# Shaping a minibinder against a DUF3173 protein

An arginine projects from a loop of our target, a DUF3173 domain-containing protein from Lactobacillales, offering a positive charge near a patch of aromatic and aliphatic side chains. What should an 85-residue minibinder set against such a surface?

Target: MQSSVVTKEELIRMGFRPNQAKTILHEARQIMVKNGKKYWANPRLQVAPRAIIEDVILGIPLDKGDNDDCN

Starting binder: SSLRKVKRLLSNILNLLNDVLDFADENGIPESIVEKMIDLINDAINKAIDMIEKGKADEKLLAEAEESFKKAEELFEETKEAVAQ

Every structure and every shift in binding here comes from computation, not measurement. Each step makes several replacements in the baseline, meaning the best design so far. Replacements always belong to the binder, and target residues are identified as such.

## Step 1: N15M/N18D/E35F

Problem: In the binder's first helix, N15 grazes target S3 and S4, while N18 hydrogen-bonds to target S4 and rests on V5. In the second, E35 forms a salt bridge with target R44. Is N15M/N18D/E35F predicted to bind worse than the baseline?

Solution: Yes, worse. No reliable bound arrangement emerges. Phenylalanine cannot keep the salt bridge, which may contribute, but the replacements cannot be judged separately.

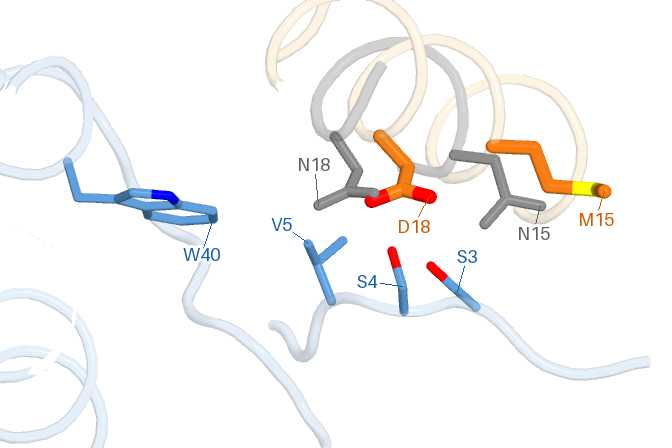
N18D and N15M near target S3, S4 and V5, with old side chains gray, new ones orange and target residues blue. Dashes in these pictures mark polar contacts in a single prediction; the text goes by what most predictions agree on, which may be fewer bonds.

## Step 2: L14R/I52V

Problem: Binder L14, in the first helix, lies against target S3, V5 and T7; I52, in the second, just reaches target E9. What would you expect L14R/I52V to do to binding, if anything?

Solution: Weaken it, by prediction. The binder's placement is uncertain. Arginine's broad, charged tip may fit poorly among these small residues, though I52V could also matter.

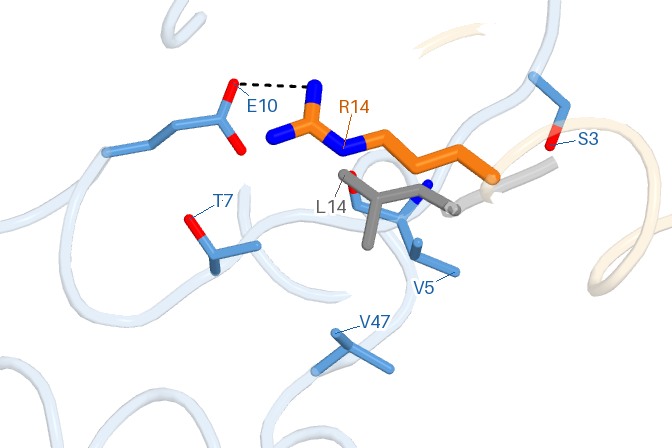
L14R beside target S3, V5 and T7.

## Step 3: R4N/L21M/I38S

Problem: In the binder's first helix, R4 has no lasting contact and L21 presses on target W40 and L45. Its second-helix I38 meets target N42, R44 and L45. Is binding gained or reduced with R4N/L21M/I38S?

Solution: Reduced, in the prediction, with no clear docking position. Both side chains on target L45 change, and little, polar serine probably cannot fill isoleucine's space.

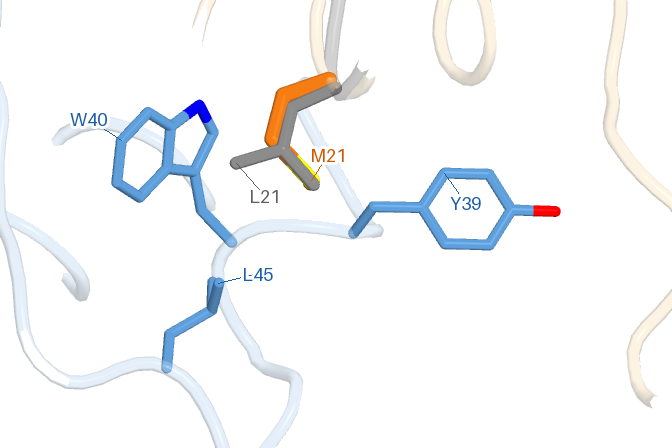
L21M, overlaid on the earlier pose, with target Y39, W40 and L45.

## Step 4: L17R/V34M/I52N

Problem: The binder's first-helix L17 covers target L45 and V47. On its second helix, V34 meets target Y39 and I52 brushes target E9. Would L17R/V34M/I52N tighten or loosen the grip?

Solution: The modelled grip loosens, and the complex is poorly defined. One plausible cost is pushing arginine's charge against two hydrophobic side chains.

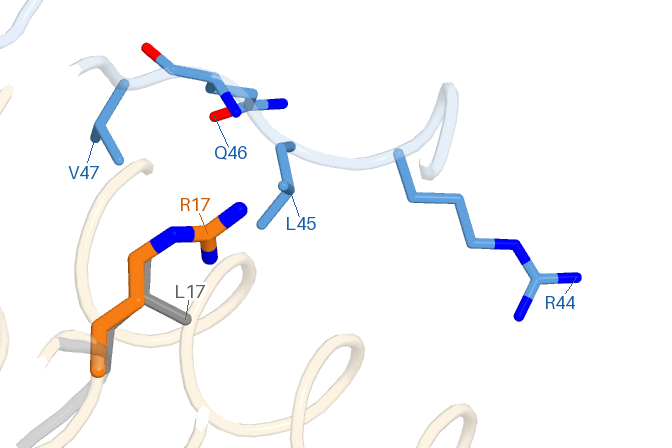
L17R, set on the earlier pose, with target L45 and V47.

## Step 5: D25Q/E35D

Problem: Binder D25, late in the first helix, leans on target K37, and binder E35 pairs with target R44. Would D25Q/E35D outcompete the baseline?

Solution: Yes, by a wide predicted margin, and it becomes the baseline. Q25 still touches target K37 and adds hydrogen bonds to the backbone of target G36 and K38. D35 keeps the salt bridge, nestles against target R44 and hydrogen-bonds to target N42. Glutamine can donate hydrogen bonds that aspartate cannot, and the shorter acid seems to fit its loop well. Either or both may explain the gain.

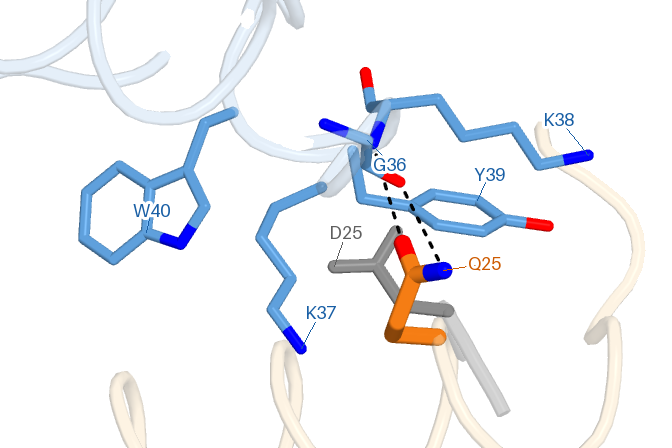
D25Q with target G36, K37 and K38.

## Step 6: L21P/D39Q/N42L

Problem: Binder L21 contacts target Y39, W40 and L45. On the binder's second helix, D39 pairs with target R44, while N42 hydrogen-bonds to that arginine's backbone and touches target Q46. If you tried L21P/D39Q/N42L, what would you anticipate?

Solution: A steep decline in predicted binding, without a trustworthy pose. Proline tends to break helices, glutamine lacks the charge and leucine's side chain cannot hydrogen-bond, so all are suspects.

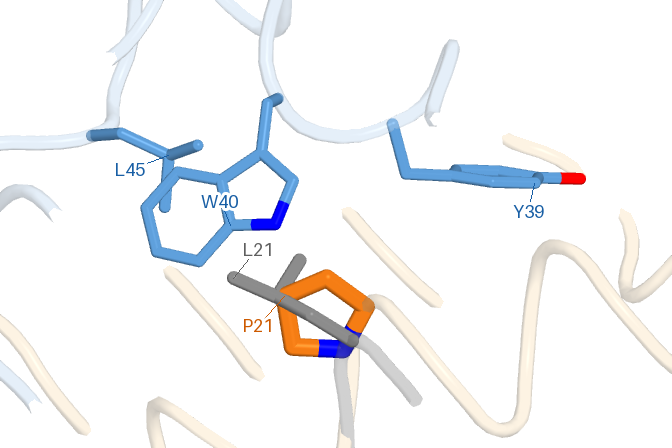
L21P, superimposed on the earlier pose, with target Y39, W40 and L45.

## Step 7: L3M/R4M/L14K

Problem: Early in the binder's first helix, L3 has no regular partner and R4 skims target D69 and N71. Binder L14 sits on target S3, V5 and T7. Is L3M/R4M/L14K predicted to bind worse than the baseline?

Solution: Yes, far worse. K14 retains target V5 and gains a salt bridge to target E10, while neither methionine holds a contact. These contacts do not readily explain so large a loss.

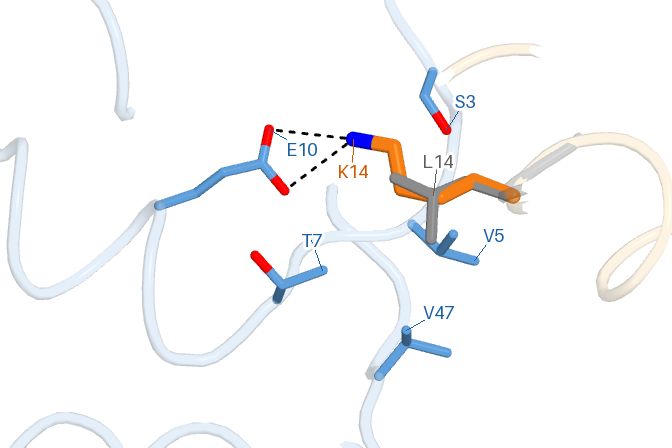
L14K near target V5, T7 and E10.

## Step 8: K7R/I45L

Problem: The binder's first-helix K7 makes a salt bridge with target D69, and its second-helix I45 scarcely reaches target V47. Tell me what you expect K7R/I45L to do to binding strength.

Solution: It is predicted to strengthen binding, and both replacements enter the baseline. L45 of the binder lightly touches target T7, Q46 and V47, while R7 loses the bridge and approaches the likewise positive target R13. Leucine may fit better, but the contacts leave the gain largely unexplained.

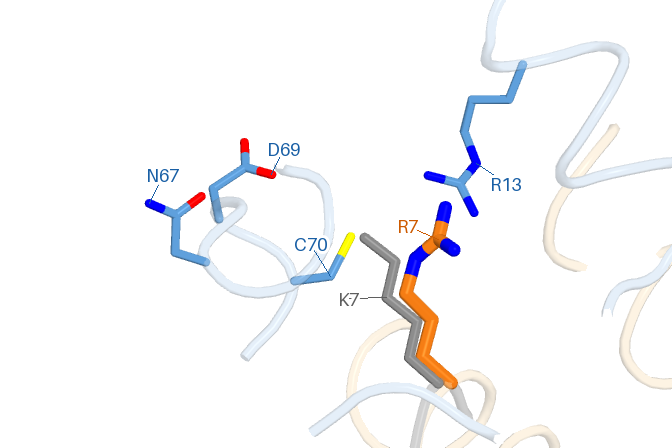
K7R with target R13 and D69.

## Step 9: A24S/D35L

Problem: Binder A24, in the first helix, tucks against target Y39, and binder D35 engages target N42 and R44. Does A24S/D35L gain or lose binding?

Solution: It loses a great deal in the prediction, and no settled pose appears. Leucine cannot reproduce aspartate's polar bonds, and serine may suit the aromatic ring less than alanine does.

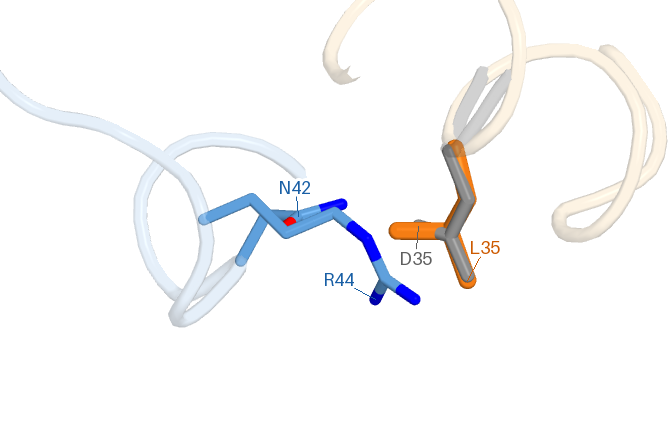
D35L, placed on the earlier pose, with target N42 and R44.

## Step 10: I38R/E53R

Problem: Binder I38 rests against target N42, R44 and L45; farther along its helix, E53 grazes target E9. Would I38R/E53R tighten or loosen the hold?

Solution: The computed hold loosens greatly, leaving the placement in doubt. An arginine at position 38 probably crowds the loop and repels target R44, though its effect is not isolated.

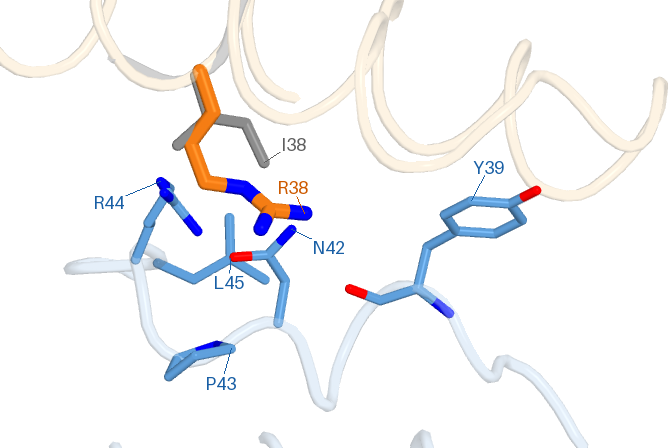
I38R, overlaid on the earlier pose, with target N42, R44 and L45.

## Step 11: R7L/L14I/D35E

Problem: Binder R7 lies near target R13, L14 covers target S3, V5 and T7, and D35 bonds with target N42 and R44. Would R7L/L14I/D35E beat the baseline to the target?

Solution: No, it is predicted to lose badly, with no dependable pose. Restoring glutamate may forfeit the hydrogen bond to target N42, and isoleucine's earlier branch may alter packing. Even conservative replacements change shape.

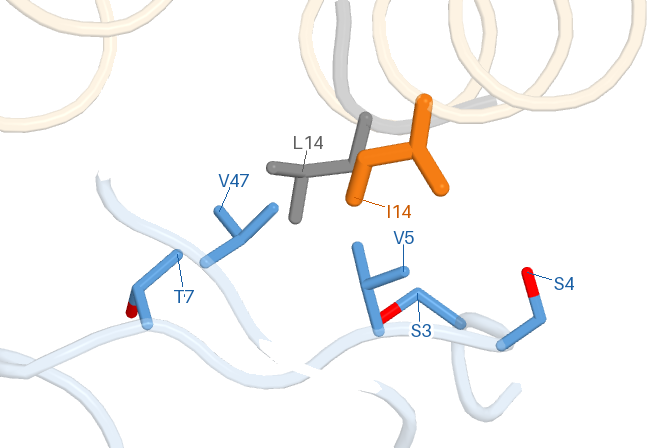
L14I beside target S3, V5 and T7.

## Step 12: L14K/N15T

Problem: Binder L14 meets target S3, V5 and T7, while its neighbour N15 only brushes target S3. What outcome would you anticipate from L14K/N15T?

Solution: Essentially no predicted change, so the baseline stays. K14 lies along target S3 and V5, hydrogen-bonds to that serine and forms a salt bridge with target E10; T15 makes no stable contact. Lysine's hydrocarbon stem plausibly substitutes for leucine while its tip finds polar partners.

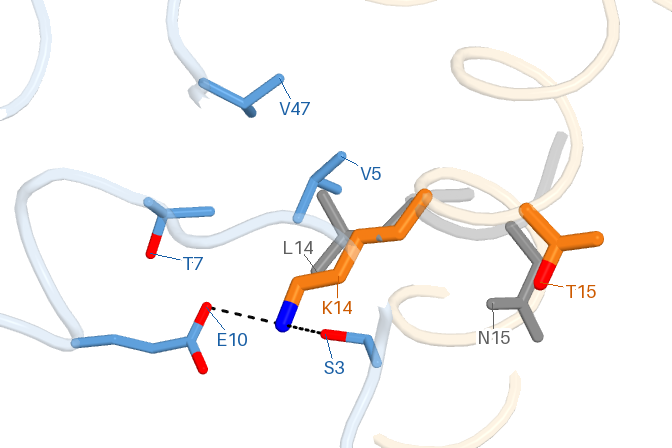
L14K and N15T with target S3, V5 and E10.

## Step 13: L14S/L21V/L45S

Problem: Binder L14 contacts target S3, V5 and T7, and L21 contacts target W40 and L45. The binder's own L45 skims target T7, Q46 and V47. Is L14S/L21V/L45S a poorer predicted binder than the baseline?

Solution: Yes, much poorer, and its docking is unresolved. Each leucine becomes smaller, probably removing too much hydrophobic surface at once.

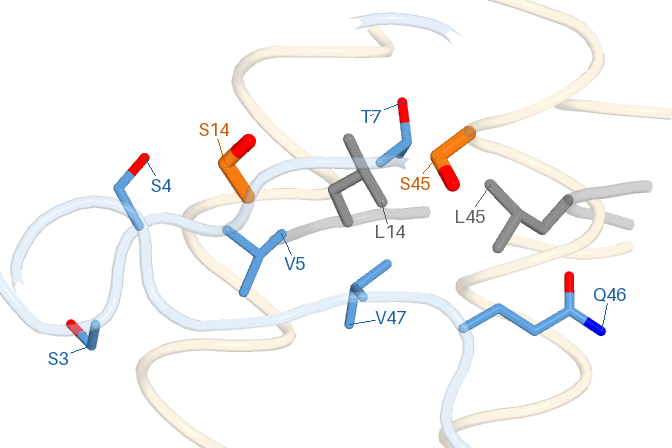
L14S and L45S near target V5, T7, Q46 and V47.

## Step 14: D35Y/D39M

Problem: Binder D35 and D39 both form salt bridges with target R44, and D35 also hydrogen-bonds to target N42. What, if anything, should D35Y/D39M do to binding?

Solution: Weaken it sharply, according to the prediction. No convincing complex forms. The likely reason is that target R44 loses both acidic partners to bulkier, neutral residues.

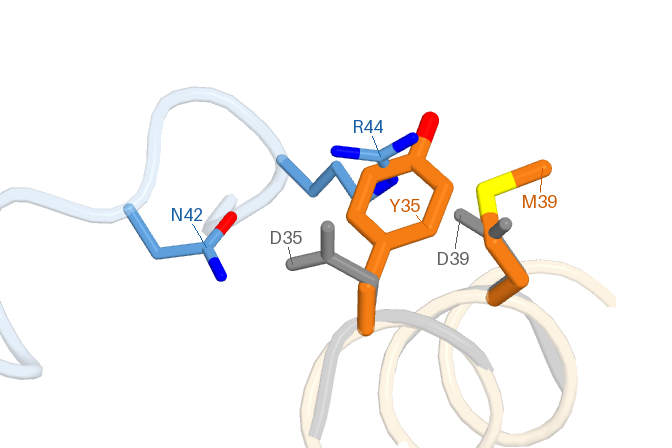
D35Y and D39M, set on the earlier pose, with target N42 and R44.

## Step 15: R4Q/L14K

Problem: Binder R4 has no persistent partner, and L14 sits against target S3, V5 and T7. Is binding gained or reduced with R4Q/L14K?

Solution: Neither; predicted binding is about level, and the baseline stands. Q4 stays unengaged, while K14 again reaches target S3, V5 and E10. Since lysine is tolerated here and in step 12, the loss in step 7 probably involves the methionines.

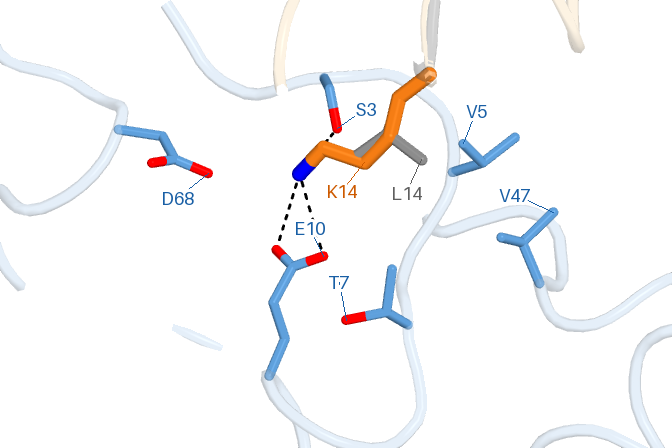
L14K among target S3, V5 and E10.

## Step 16: A24Y/Q25W/D39Y

Problem: Binder A24 touches target Y39, Q25 rests on target K37 and bonds to the backbone on either side, and D39 pairs with target R44. Would A24Y/Q25W/D39Y make the grip tighter or looser?

Solution: Far looser, as modelled, with no assured placement. Large rings may crowd the interface while also sacrificing glutamine's hydrogen bonds and a salt bridge.

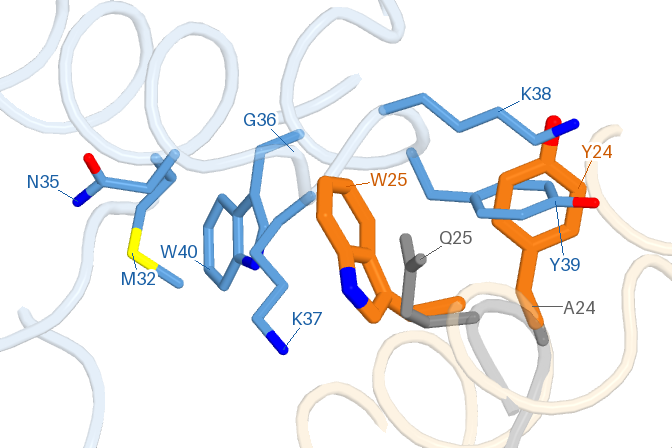
Q25W and A24Y, superimposed on the earlier pose, with target G36, K37, K38 and Y39.

## Step 17: L14N/N15H

Problem: Binder L14 spans target S3, V5 and T7, and N15 grazes target S3. Would L14N/N15H outcompete the baseline?

Solution: No, it is expected to fall far behind. N14 keeps only target V5, and H15 finds no lasting partner. Asparagine seems to offer neither leucine's coverage nor lysine's reach, although histidine may share the blame.

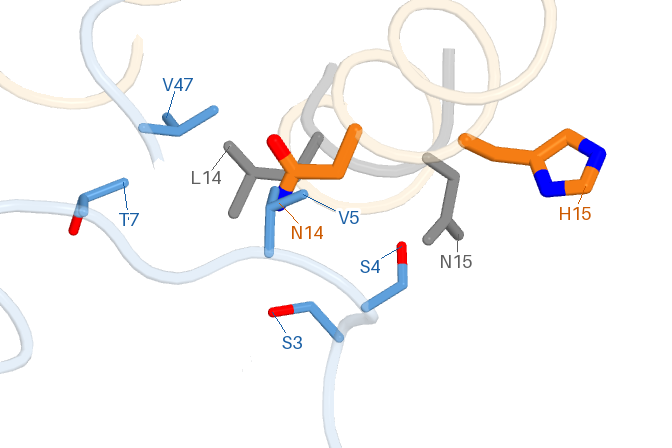
L14N and N15H beside target S3, V5 and T7.

## Step 18: L14H/D35K/E53H

Problem: Binder L14 lies on target S3, V5 and T7, D35 holds target N42 and R44, and E53 just reaches target E9. If you made L14H/D35K/E53H, what would you anticipate?

Solution: A large decline in computed binding, with the pose undetermined. Lysine at position 35 probably turns attraction to target R44 into repulsion; the histidines' share is unknown.

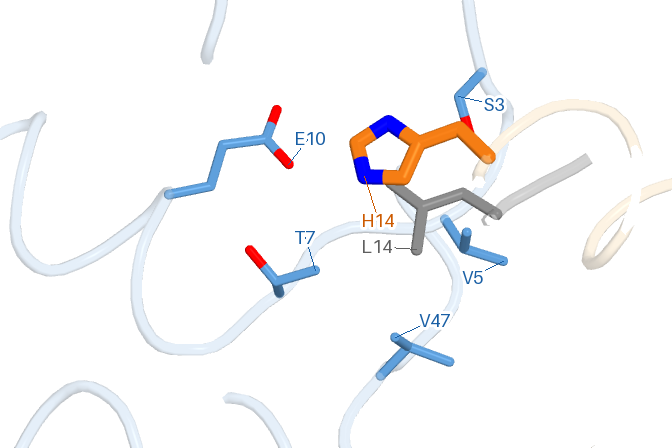
L14H near target S3, V5 and T7.

## Step 19: R7K/S11N/N18V

Problem: Along the binder's first helix, R7 sits near target R13, S11 brushes target S3, and N18 hydrogen-bonds to target S4. Is R7K/S11N/N18V predicted to bind worse than the baseline?

Solution: No, better, and it becomes the baseline. V18 settles on target V5, K7 lightly touches target D69, and N11 has no regular contact. Hydrophobic packing may outweigh the lost hydrogen bond, and relieving repulsion from target R13 may also help.

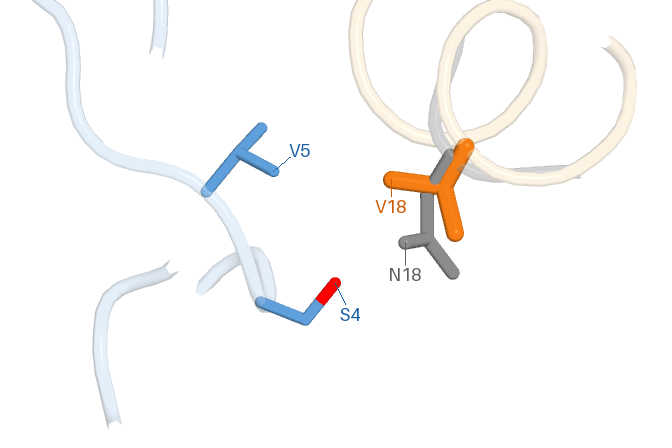
N18V with target S4 and V5.

## The design carrying S11N/N18V/D25Q/E35D/I45L

The best design overall comes from step 19, with position 7 back at its original lysine. It is predicted to bind far better than the start, through a confidently modelled interface.

Final binder: SSLRKVKRLLNNILNLLVDVLDFAQENGIPESIVDKMIDLINDALNKAIDMIEKGKADEKLLAEAEESFKKAEELFEETKEAVAQ

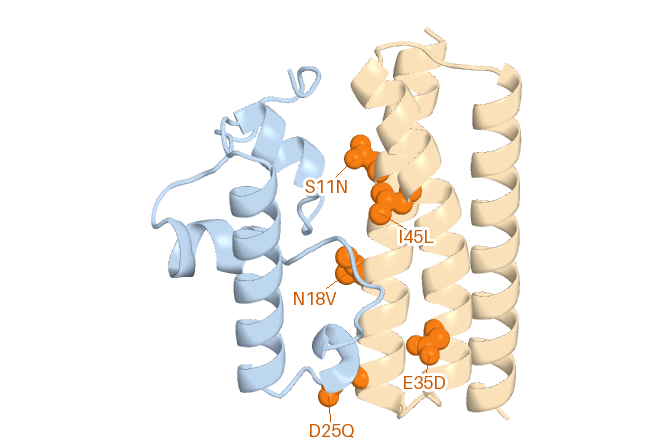
The whole final complex, with the target pale blue, the binder pale orange and side chains that differ from the start as orange spheres.

So what does this target want? Because replacements come in groups, preferences at single positions remain inferences. The predictions favor a hydrophobic face on the binder's first helix: L14 and V18 against target V5, L17 and L21 against target L45, with L21 also reaching target W40, and a small A24 against target Y39. Lysine can serve at position 14. The second helix extends that face, with V34 on target Y39, I38 beside target R44 and L45, and I49 on target T7 and E9.

Around this face, the predictions favor well-placed polar groups: glutamine at binder position 25 for the backbone of target G36 and K38, aspartates at 35 and 39 for the charge of target R44, and asparagine at 42 for its backbone. Binder I29, in the connecting loop, adds a backbone hydrogen bond to target Y39.

They disfavor designs that put arginine into the hydrophobic face, shrink its side chains, place proline in the first helix or crowd positions 24 and 25 with rings. They also consistently disfavor designs that take an acidic partner away from target R44.